# An antibody against an exposed phenylalanine loop

A phenylalanine sits in a short loop between two strands of a DUF4258 domain-containing protein from the Parcubacteria group. Its ring was the centrepiece of the site approached by this antibody Fv. All structures and binding effects described here were inferred by computation, not observed.

Target: MRIYYTKHAKERMTLRKITEAMLKASLIDPDEIAYGYFGRSIVFKKFIQGVIKVVFIKEKNKQIIISVIWHSRNKKL

Starting Fv: VH: DVQLQESGPGLVKPSQSLSLTCSVTGYSITSEAWWNWIRQFPGNKLEWMGYIDNDGDTNYNPSLKNRVSITRDTSKNQFFLKLNSVTAEDTARYYCTRLKGVDPYWGQGTLVTVSA VL: DIVMTQSQKFMSTSVGDRVSITCKASQNIQGYLAWYQQKPGQSPKLLIYSATSRATGVPDRFTGSGSGTDFTLTINNMKSEDLADYFCQQSYGGTVTFGAGTKLELK

The predicted pose of the binder on its target:
């Protein structure tokens, strides 16, 4: 399985201090899964710093990362 | 707190264009979201019309046969609906909405009547 | 084009009842289904997202079930404030479509 980043998603990960390790953990072992709009997949993963939300498109052999954010409800600091 | 408010003429004559404004407060329209127009007909049927996203890209309901366009003004934090060549069948309550993840916010809706 | 069918346009019920409202998709939409409640003079309110997840503040007497093509919204211990129109909505693929709605009325 391959992970592809949009330019937008990659830039936001850098700005928000979200590592590829955190992203991969969220995709492999999510705490919650949801079905967003327009065919988007959503996963949530808890970390000590808060909850990460990943929005992606799931295709046969790849996952296309659309957005990665700290879910504001659980973010502190 | 996010708020969406629809505005525009309540009465439009057949064959003219319908134009509406959605004014957004509490959230930037360039932040992650899909900014939608949804209408509700007499009899309560709902129809998604299309969106403009935070990057300015649009997607439209193909059933509207290219009569619809959605635009924005980021400096005013507003987005707009234009529906061309209206008929009485376009009489509806028009809502603007923000879709973010799984969380929609709906405006109050504005009634538009198409009548000669 | 994905058609969402709510076969019951009206349902008569009583306070305290268990009510089941159904929705059928014209093709497999996995779990990309939401339920909305709408009361007169109000905009639609999200009840259930992702077929089974309750939105924030929604009482646990509302449950969503199903996947693929057949979906159900169940109201346990129906209350007078639950009298409303209920819509299913798919968000699979590139578009959004709604069911025609089910109006819940007192007997």
């Amino acid at each position: 399985m391959r992970i592809y980043y949009t330019k937008h998603a990659k830039e936001r990960m850098t700005l928000r201090k979200i590592t590829e390790a955190m992203l991969k953990a969220s995709l492999i072992d999510p705490d919650e899964i949801a079905y967003g709009y327009f065919g988007r997949s959503i996963v949530f993963k808890k970390f000590i710093q808060g909850v990460i939300k990943v929005v992606f498109i799931k295709e046969k052999n790849k996952q296309i990362i659309i957005s990665v954010i700290w879910h504001s409800r659980n973010k502190k600091l | 707190d996010v708020q969406l408010q629809e505005s525009g003429p309540g009465l439009v004559k057949p064959s003219q264009s319908l134009s509406l404004t959605c004014s957004v407060t509490g959230y930037s329209i360039t932040s992650e979201a899909w900014w939608n127009w949804i209408r509700q007909f007499p009899g309560n049927k709902l129809e998604w019309m299309g969106y403009i996203d935070n990057d300015g890209d649009t997607n439209y309901n193909p059933s509207l046969k290219n009569r619809v366009s959605i635009t924005r003004d980021t400096s005013k934090n507003q987005f707009f609906l234009k529906l061309n060549s209206v008929t009485a069948e376009d009489t509806a309550r028009y809502y603007c909405t923000r879709l973010k993840g799984v969380d929609p916010y709906w405006g109050q809706g504005t009634l538009v009547t198409v009548s000669a | 084009d994905i058609v969402m069918t709510q076969s019951q346009k009206f349902m008569s019920t009583s306070v305290g009842d268990r009510v089941s409202i159904t929705c059928k998709a014209s093709q497999n939409i996995q779990g990309y289904l939401a339920w909305y409640q709408q009361k007169p003079g109000q905009s639609p309110k999200l009840l259930i997202y992702s077929a089974t997840s309750r939105a924030t503040g929604v009482p646990d007497r509302f449950t969503g079930s199903g996947s693929g093509t057949d979906f159900t919204l169940t109201i346990n211990n129906m209350k007078s404030e639950d009298l409303a129109d209920y819509f299913c909505q798919q968000s699979y693929g590139g578009t959004v479509t709604f069911g025609a709605g089910t109006k819940l009325e007192l007997k």

Numbering runs sequentially along each chain, not by an antibody scheme. The phenylalanine, target F38, lay against VH W34, W48, Y51 and L99 and VL V96, while the VL loops followed the target from Y35 to S41. Each mutant was built on and compared with the template, meaning the best design up to that point.

## The VL loops and the F38 pocket

In terms of predicted binding, VL G31R was neither a gain nor a loss relative to the template. The CDR-L1 glycine had only grazed target Y35, whereas arginine lay against it. Nearby, VH W34 and G101 picked up contacts with target Y37, and a backbone hydrogen bond to target G39 moved from VL G93 to Y92. None of this brought a net benefit, and the glycine stayed.

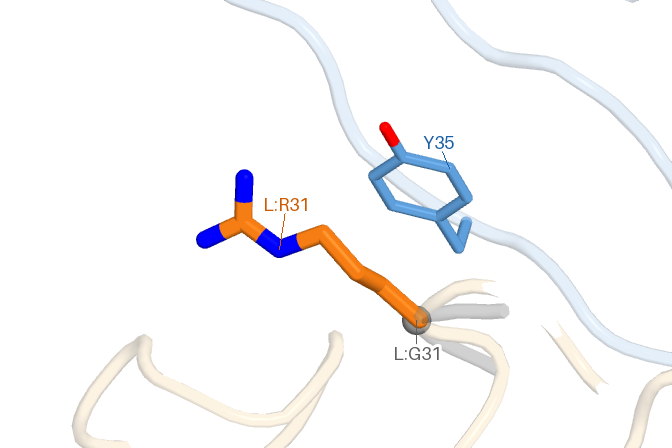
VL G31R beside target Y35, with the old side chain gray, the new one orange and target residues blue. Throughout, dashed lines are the polar contacts of just the one model drawn; the text goes by what most predictions agree on, which may be fewer bonds.

The mutant carrying VL V96I was predicted to outperform the template. Both residues packed against target F38 from CDR-L3, but isoleucine's extra carbon may have filled the space around the ring more snugly. The neighbouring contacts shifted as they had with VL G31R, so those shifts alone probably did not explain the gain. Hydrogen bonds from VH E32 to target S67 and VL Y36 to target Y37 were lost along the way. This mutant became the template.

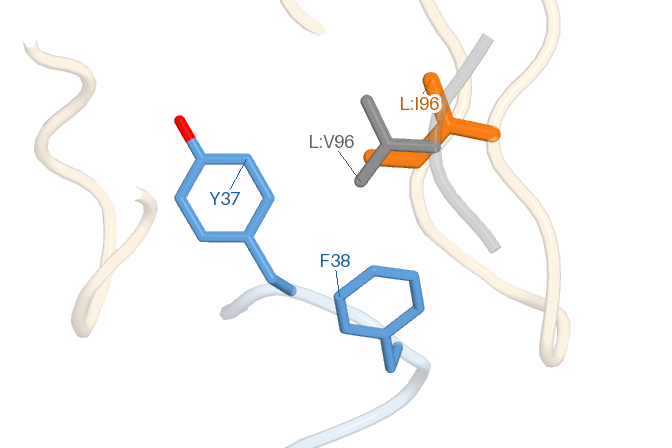
VL V96I with target Y37 and F38.

Against the target, VL Y32I made for a much worse predicted binder. This CDR-L1 tyrosine had rested on target Y35, G36, G39 and R40, hydrogen-bonding to S41 and to the backbone of G39 and R40. The mutant could not be placed reliably on the target, plausibly because isoleucine offers neither the reach nor a polar tip.

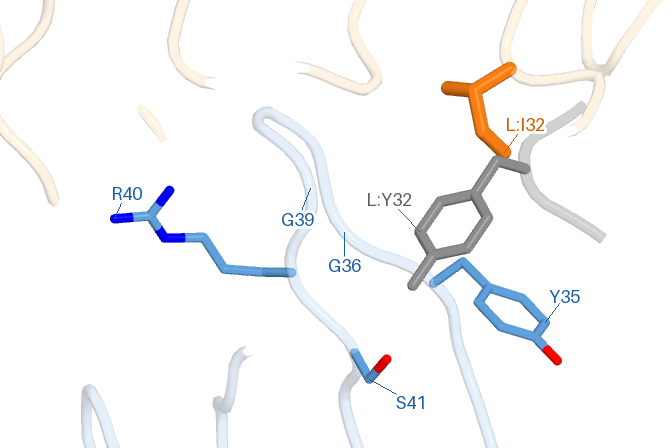
VL Y32I with target Y35, G36, G39, R40 and S41.

The model suggested that VH Y51F/VL S91G left affinity far lower than before, with no trustworthy binding pose. VH Y51 had packed on target F38 from CDR-H2. VL S91, in CDR-L3, had touched target Y37 and hydrogen-bonded to the backbone of G36, F38 and G39. Glycine removes the serine hydroxyl and loosens the main chain, which could have upset that network, but the pair did not reveal which replacement was responsible.

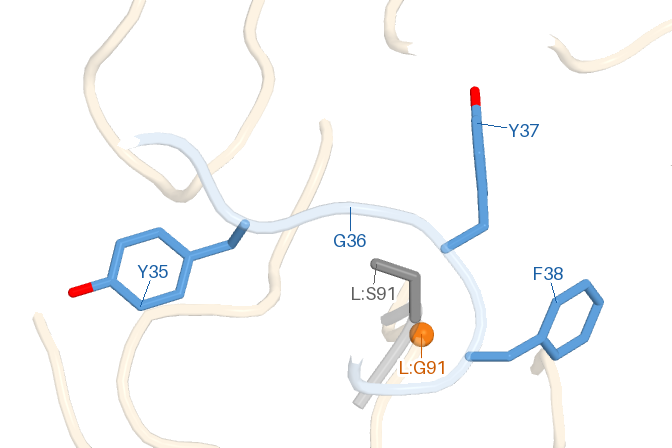
VL S91G with target Y35, G36, Y37 and F38, the mutant laid onto the earlier design's pose.

## CDR-H3 and CDR-L3 around target Y37

For predicted binding, VH D103L/P104M was a step backward. Both CDR-H3 residues had merely brushed target Y37. Methionine now packed on it, and VL Y36 regained its hydrogen bond there, while the leucine, VH V102 and VL Y49 met the target's C-terminal L77. However, VH W34 lost its packing on Y37, and VH G101 its backbone bond to it. The loop may have traded well-placed contacts for less useful ones.

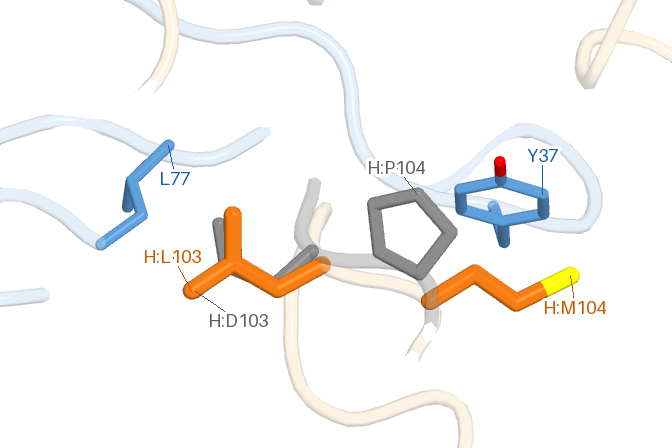
VH D103L/P104M with target Y37 and L77.

With VL S91D, the Fv was predicted to fall far short of the template, and no dependable pose emerged. Serine had fitted closely against the target backbone from G36 to G39. Aspartate is larger and charged, and probably could not be accommodated so near the backbone carbonyls.

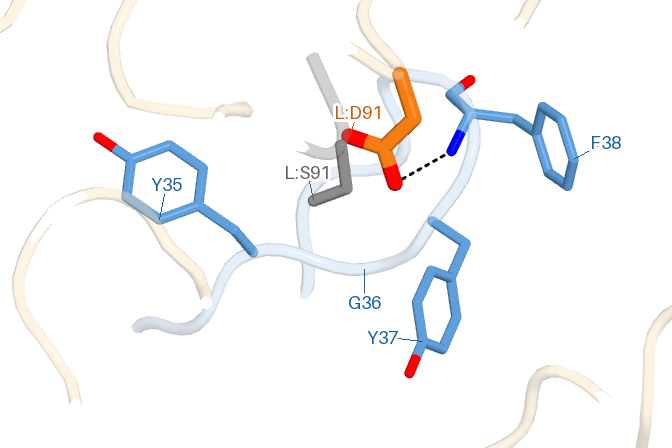
VL S91D with target Y35, G36, Y37 and F38.

VH G101D/VL G94T made for a better binder in the predictions. In CDR-H3, aspartate kept the glycine's backbone hydrogen bond with target Y37, packed on I42 and formed a salt bridge with K53. In CDR-L3, threonine only skimmed target F38, as glycine had. VH K100 also came close to the like-charged target K53, and VH L99 slipped off F38. The salt bridge was an appealing explanation, although neither replacement was tested alone. Both were carried into the new template.

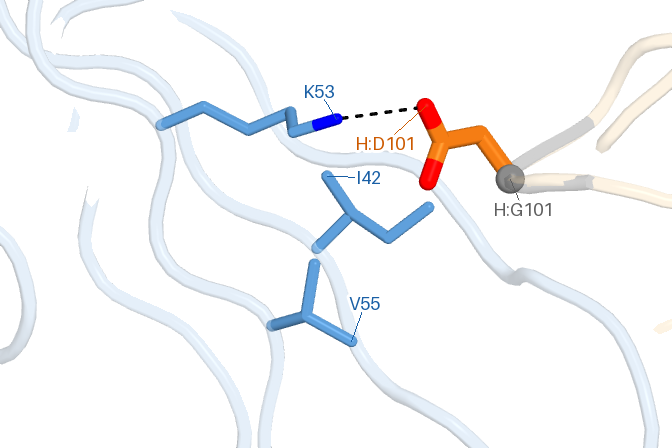
VH G101D with target I42, K53 and V55.

According to the model, VH L99G left affinity lower than before. The CDR-H3 leucine had packed on target Y37, which glycine hardly reached. VL I96 picked up a contact with that ring, but apparently could not make up for the missing hydrophobic side chain.

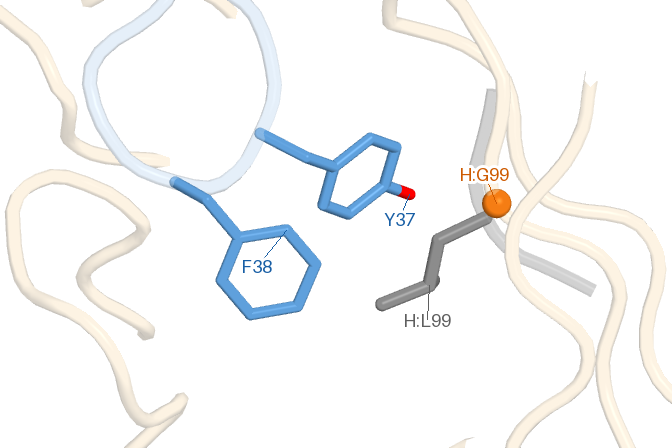
VH L99G with target Y37 and F38.

## CDR-L1 along the target loop

Tried again on the updated template, VL Y32I was a large step backward in predicted binding. Once more, no reliable pose was found without the tyrosine's packing and hydrogen bonds across target Y35 to S41. The intervening replacements had not rescued it.

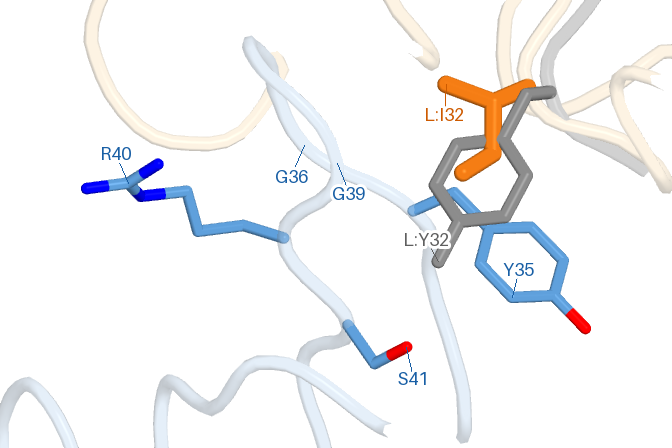
VL Y32I with target Y35, G36, G39, R40 and S41.

The VL Y32R mutant was predicted to underperform the template. Arginine, long and polar at its tip, preserved the hydrogen bonds to target G39, R40 and S41 and still lay against Y35 and G39. It lost the packing on G36 and R40, however, and VL S91 lost its bond to the G36 backbone. Polar reach seemed to recover part of the tyrosine's role, with the ring needed for the full fit.

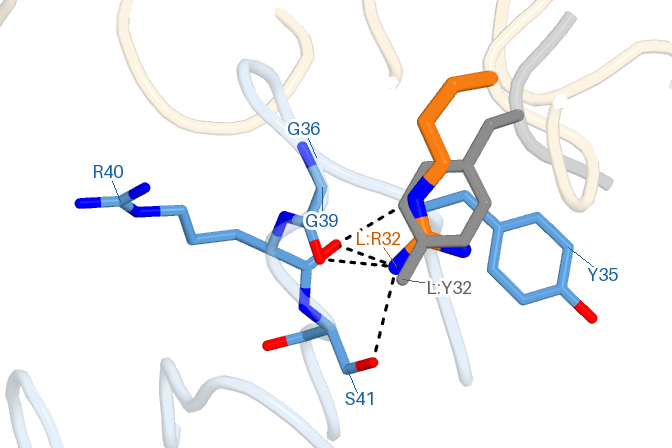
VL Y32R with target Y35, G36, G39, R40 and S41.

VH S31N/VL Q30E made for an essentially unchanged binder in the model. Neither serine nor asparagine at the CDR-H1 position held a steady target contact, and glutamate in CDR-L1 grazed target Y35 just as glutamine had. These peripheral replacements were not kept.

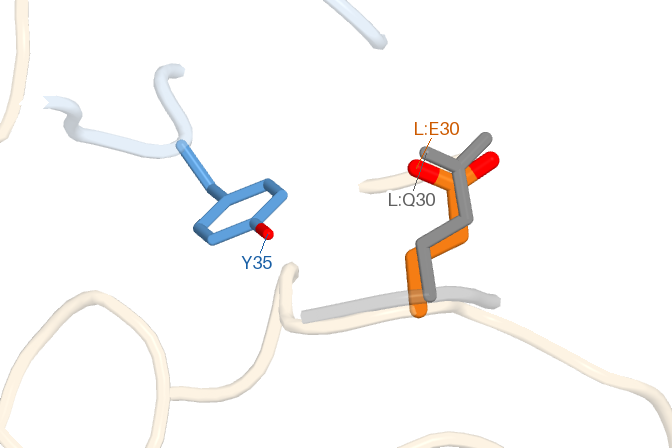
VL Q30E beside target Y35.

## The VH loops and their VL neighbours

The model suggested that VH K100I left affinity about where it was. Isoleucine removed the positive charge near target K53 and made only glancing contact with Y37. The apparent repulsion may have cost little, since flexible lysines can move their charges apart in water. The template kept its lysine.

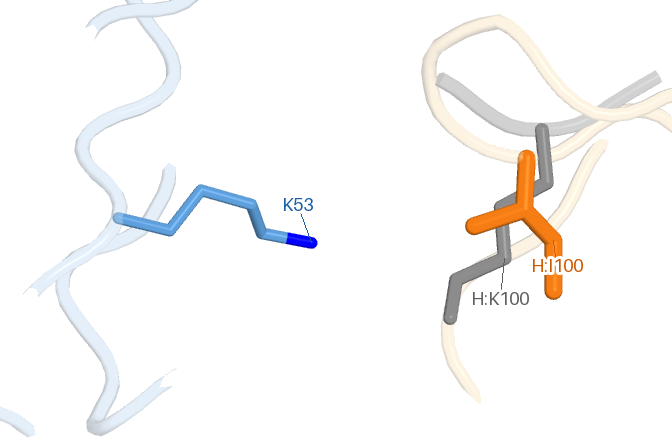
VH K100I near target K53.

In predicted binding, VH Y51R was no real gain or loss. Arginine packed on target F38 as tyrosine had, while bringing a positive charge near target R40. This wall of the pocket apparently did not require an aromatic ring, but the replacement offered no advantage and was set aside.

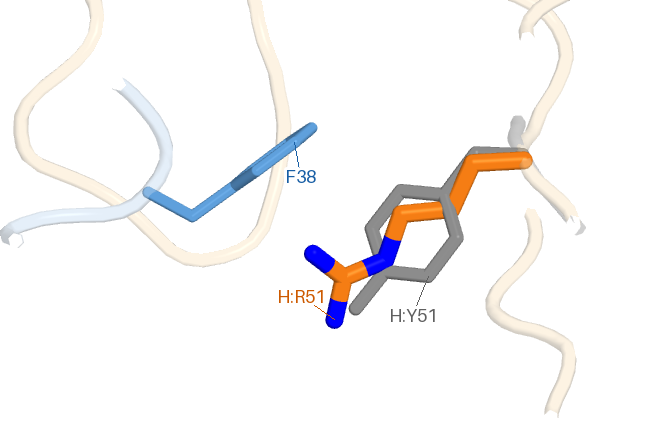
VH Y51R beside target F38.

The Fv carrying VH D101L/V102F was predicted to bind far more weakly than the template. Leucine touched target K53 and its backbone still hydrogen-bonded to Y37, but the salt bridge and I42 packing were gone. Next door, valine had lightly touched target A34 through Y37 and I42, whereas phenylalanine pressed on A34, Y35, G36 and I42. The lost charge, the added bulk or both could have been responsible.

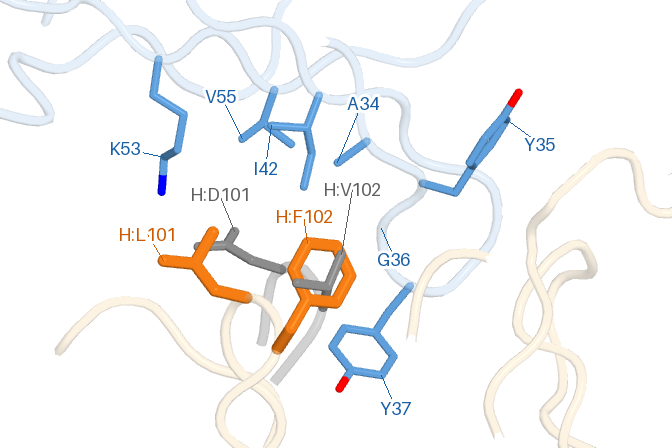
VH D101L/V102F with target A34, Y35, G36, Y37, I42, K53 and V55.

On its own, VH V102Y made for a much worse predicted binder. Tyrosine packed on target A34 and I42, where valine had made only light contact. VH D101 kept its salt bridge and gained a hydrogen bond from its backbone to target Y37, but lost its packing on I42. Since this loss in predicted binding came with the salt bridge intact, a large ring here probably crowded CDR-H3 against the target strands.

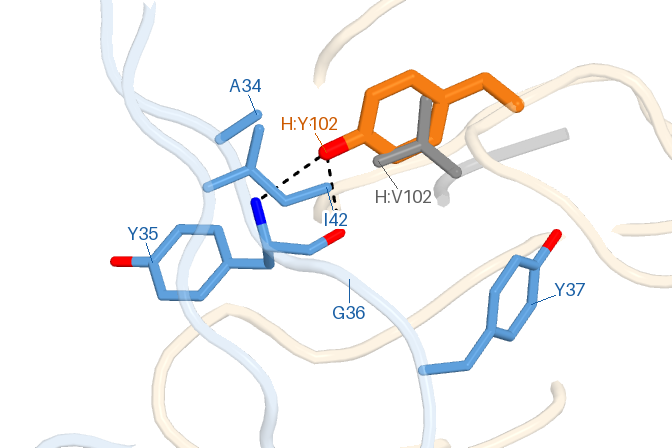
VH V102Y with target A34, Y35, G36, Y37 and I42.

The model left affinity roughly unchanged with VH W34F. The smaller CDR-H1 ring still packed on target F38 and R40, giving up only the tryptophan's contact with Y37. That contact seemed dispensable here, though with nothing gained, tryptophan stayed.

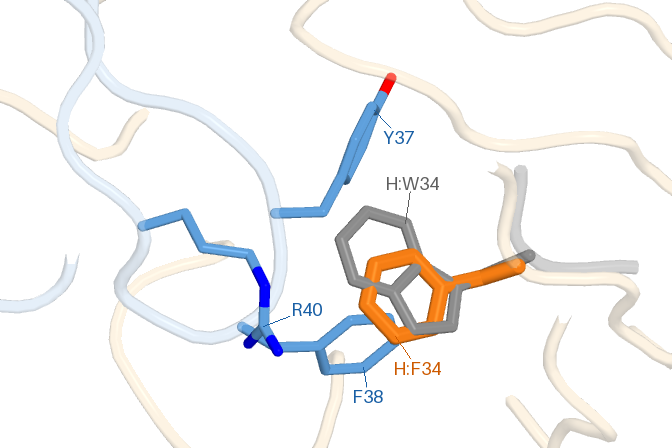
VH W34F with target Y37, F38 and R40.

VH L99M was neither an advance nor a setback in predicted binding. Methionine packed on target Y37 just as leucine had. Together with the glycine result, this suggested that the position needed hydrophobic bulk more than one exact shape. Leucine was retained.

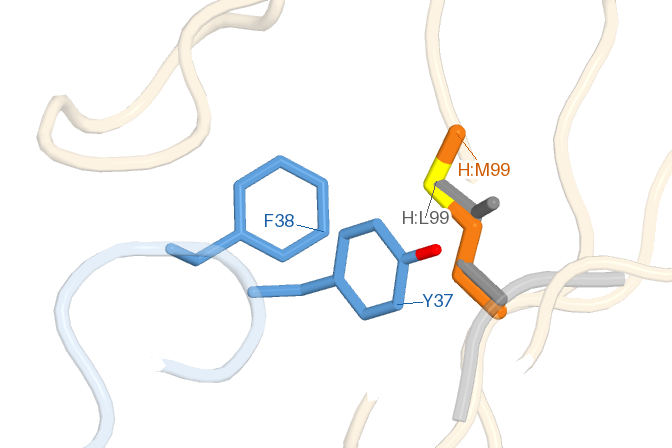
VH L99M with target Y37 and F38.

The VH E32S/VL Y32D mutant was predicted to underperform the template by a wide margin. VH E32 had only brushed target S67, and serine made no steady contact. VL D32 kept packing on target Y35 alone and lost all the tyrosine's hydrogen bonds. Elsewhere, VH L99 returned to target F38 and VH K100 moved away from K53. The other replacements of VL Y32 made it the likelier cause, although this pair could not establish that.

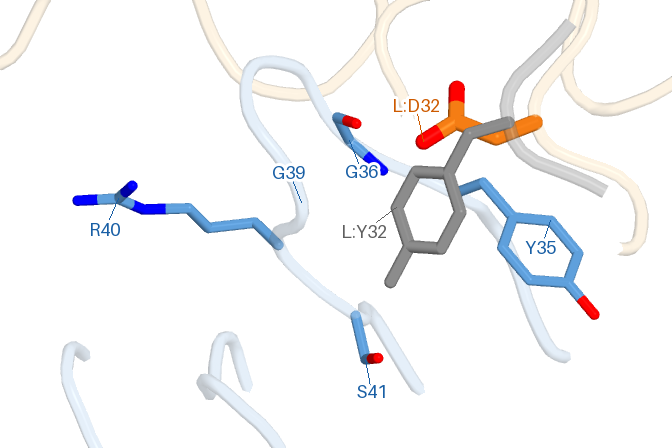
VL Y32D with target Y35, G36, G39, R40 and S41.

## The interface as a whole

The best design carried VH G101D and VL G94T/V96I. It was predicted to bind far better than the starting Fv, with a confidently modelled interface.

Final Fv: VH: DVQLQESGPGLVKPSQSLSLTCSVTGYSITSEAWWNWIRQFPGNKLEWMGYIDNDGDTNYNPSLKNRVSITRDTSKNQFFLKLNSVTAEDTARYYCTRLKDVDPYWGQGTLVTVSA VL: DIVMTQSQKFMSTSVGDRVSITCKASQNIQGYLAWYQQKPGQSPKLLIYSATSRATGVPDRFTGSGSGTDFTLTINNMKSEDLADYFCQQSYGTTITFGAGTKLELK

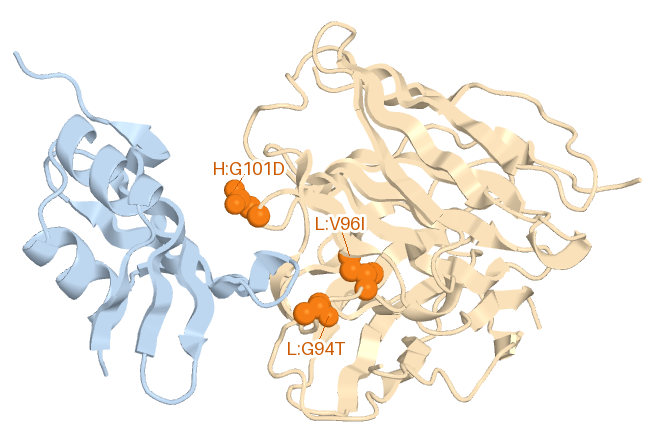
The whole final complex, with the target pale blue, the binder pale orange and side chains that differ from the start as orange spheres.

The predictions favored a binder that enclosed target F38 and hydrogen-bonded to the backbone around it. On VL, that meant tyrosine at 32, combining a flat ring with a polar tip, a small serine at 91, and isoleucine over valine at 96. The VH side of the pocket, formed by W34, W48 and Y51, appeared more forgiving, accepting phenylalanine at 34 or arginine at 51.

In CDR-H3, the predictions favored leucine or methionine at VH 99 against target Y37, and a compact valine at VH 102. Aspartate at VH 101 suited target K53, though its benefit was seen only together with VL T94.

The changes to avoid were replacing VL Y32, putting an acid at VL 91, stripping the side chain from VH 99 and forcing an aromatic ring into VH 102. Extra packing at the rim, whether from VL 31 on target Y35 or from the VH 103/104 pair on target L77 and Y37, brought no predicted gain.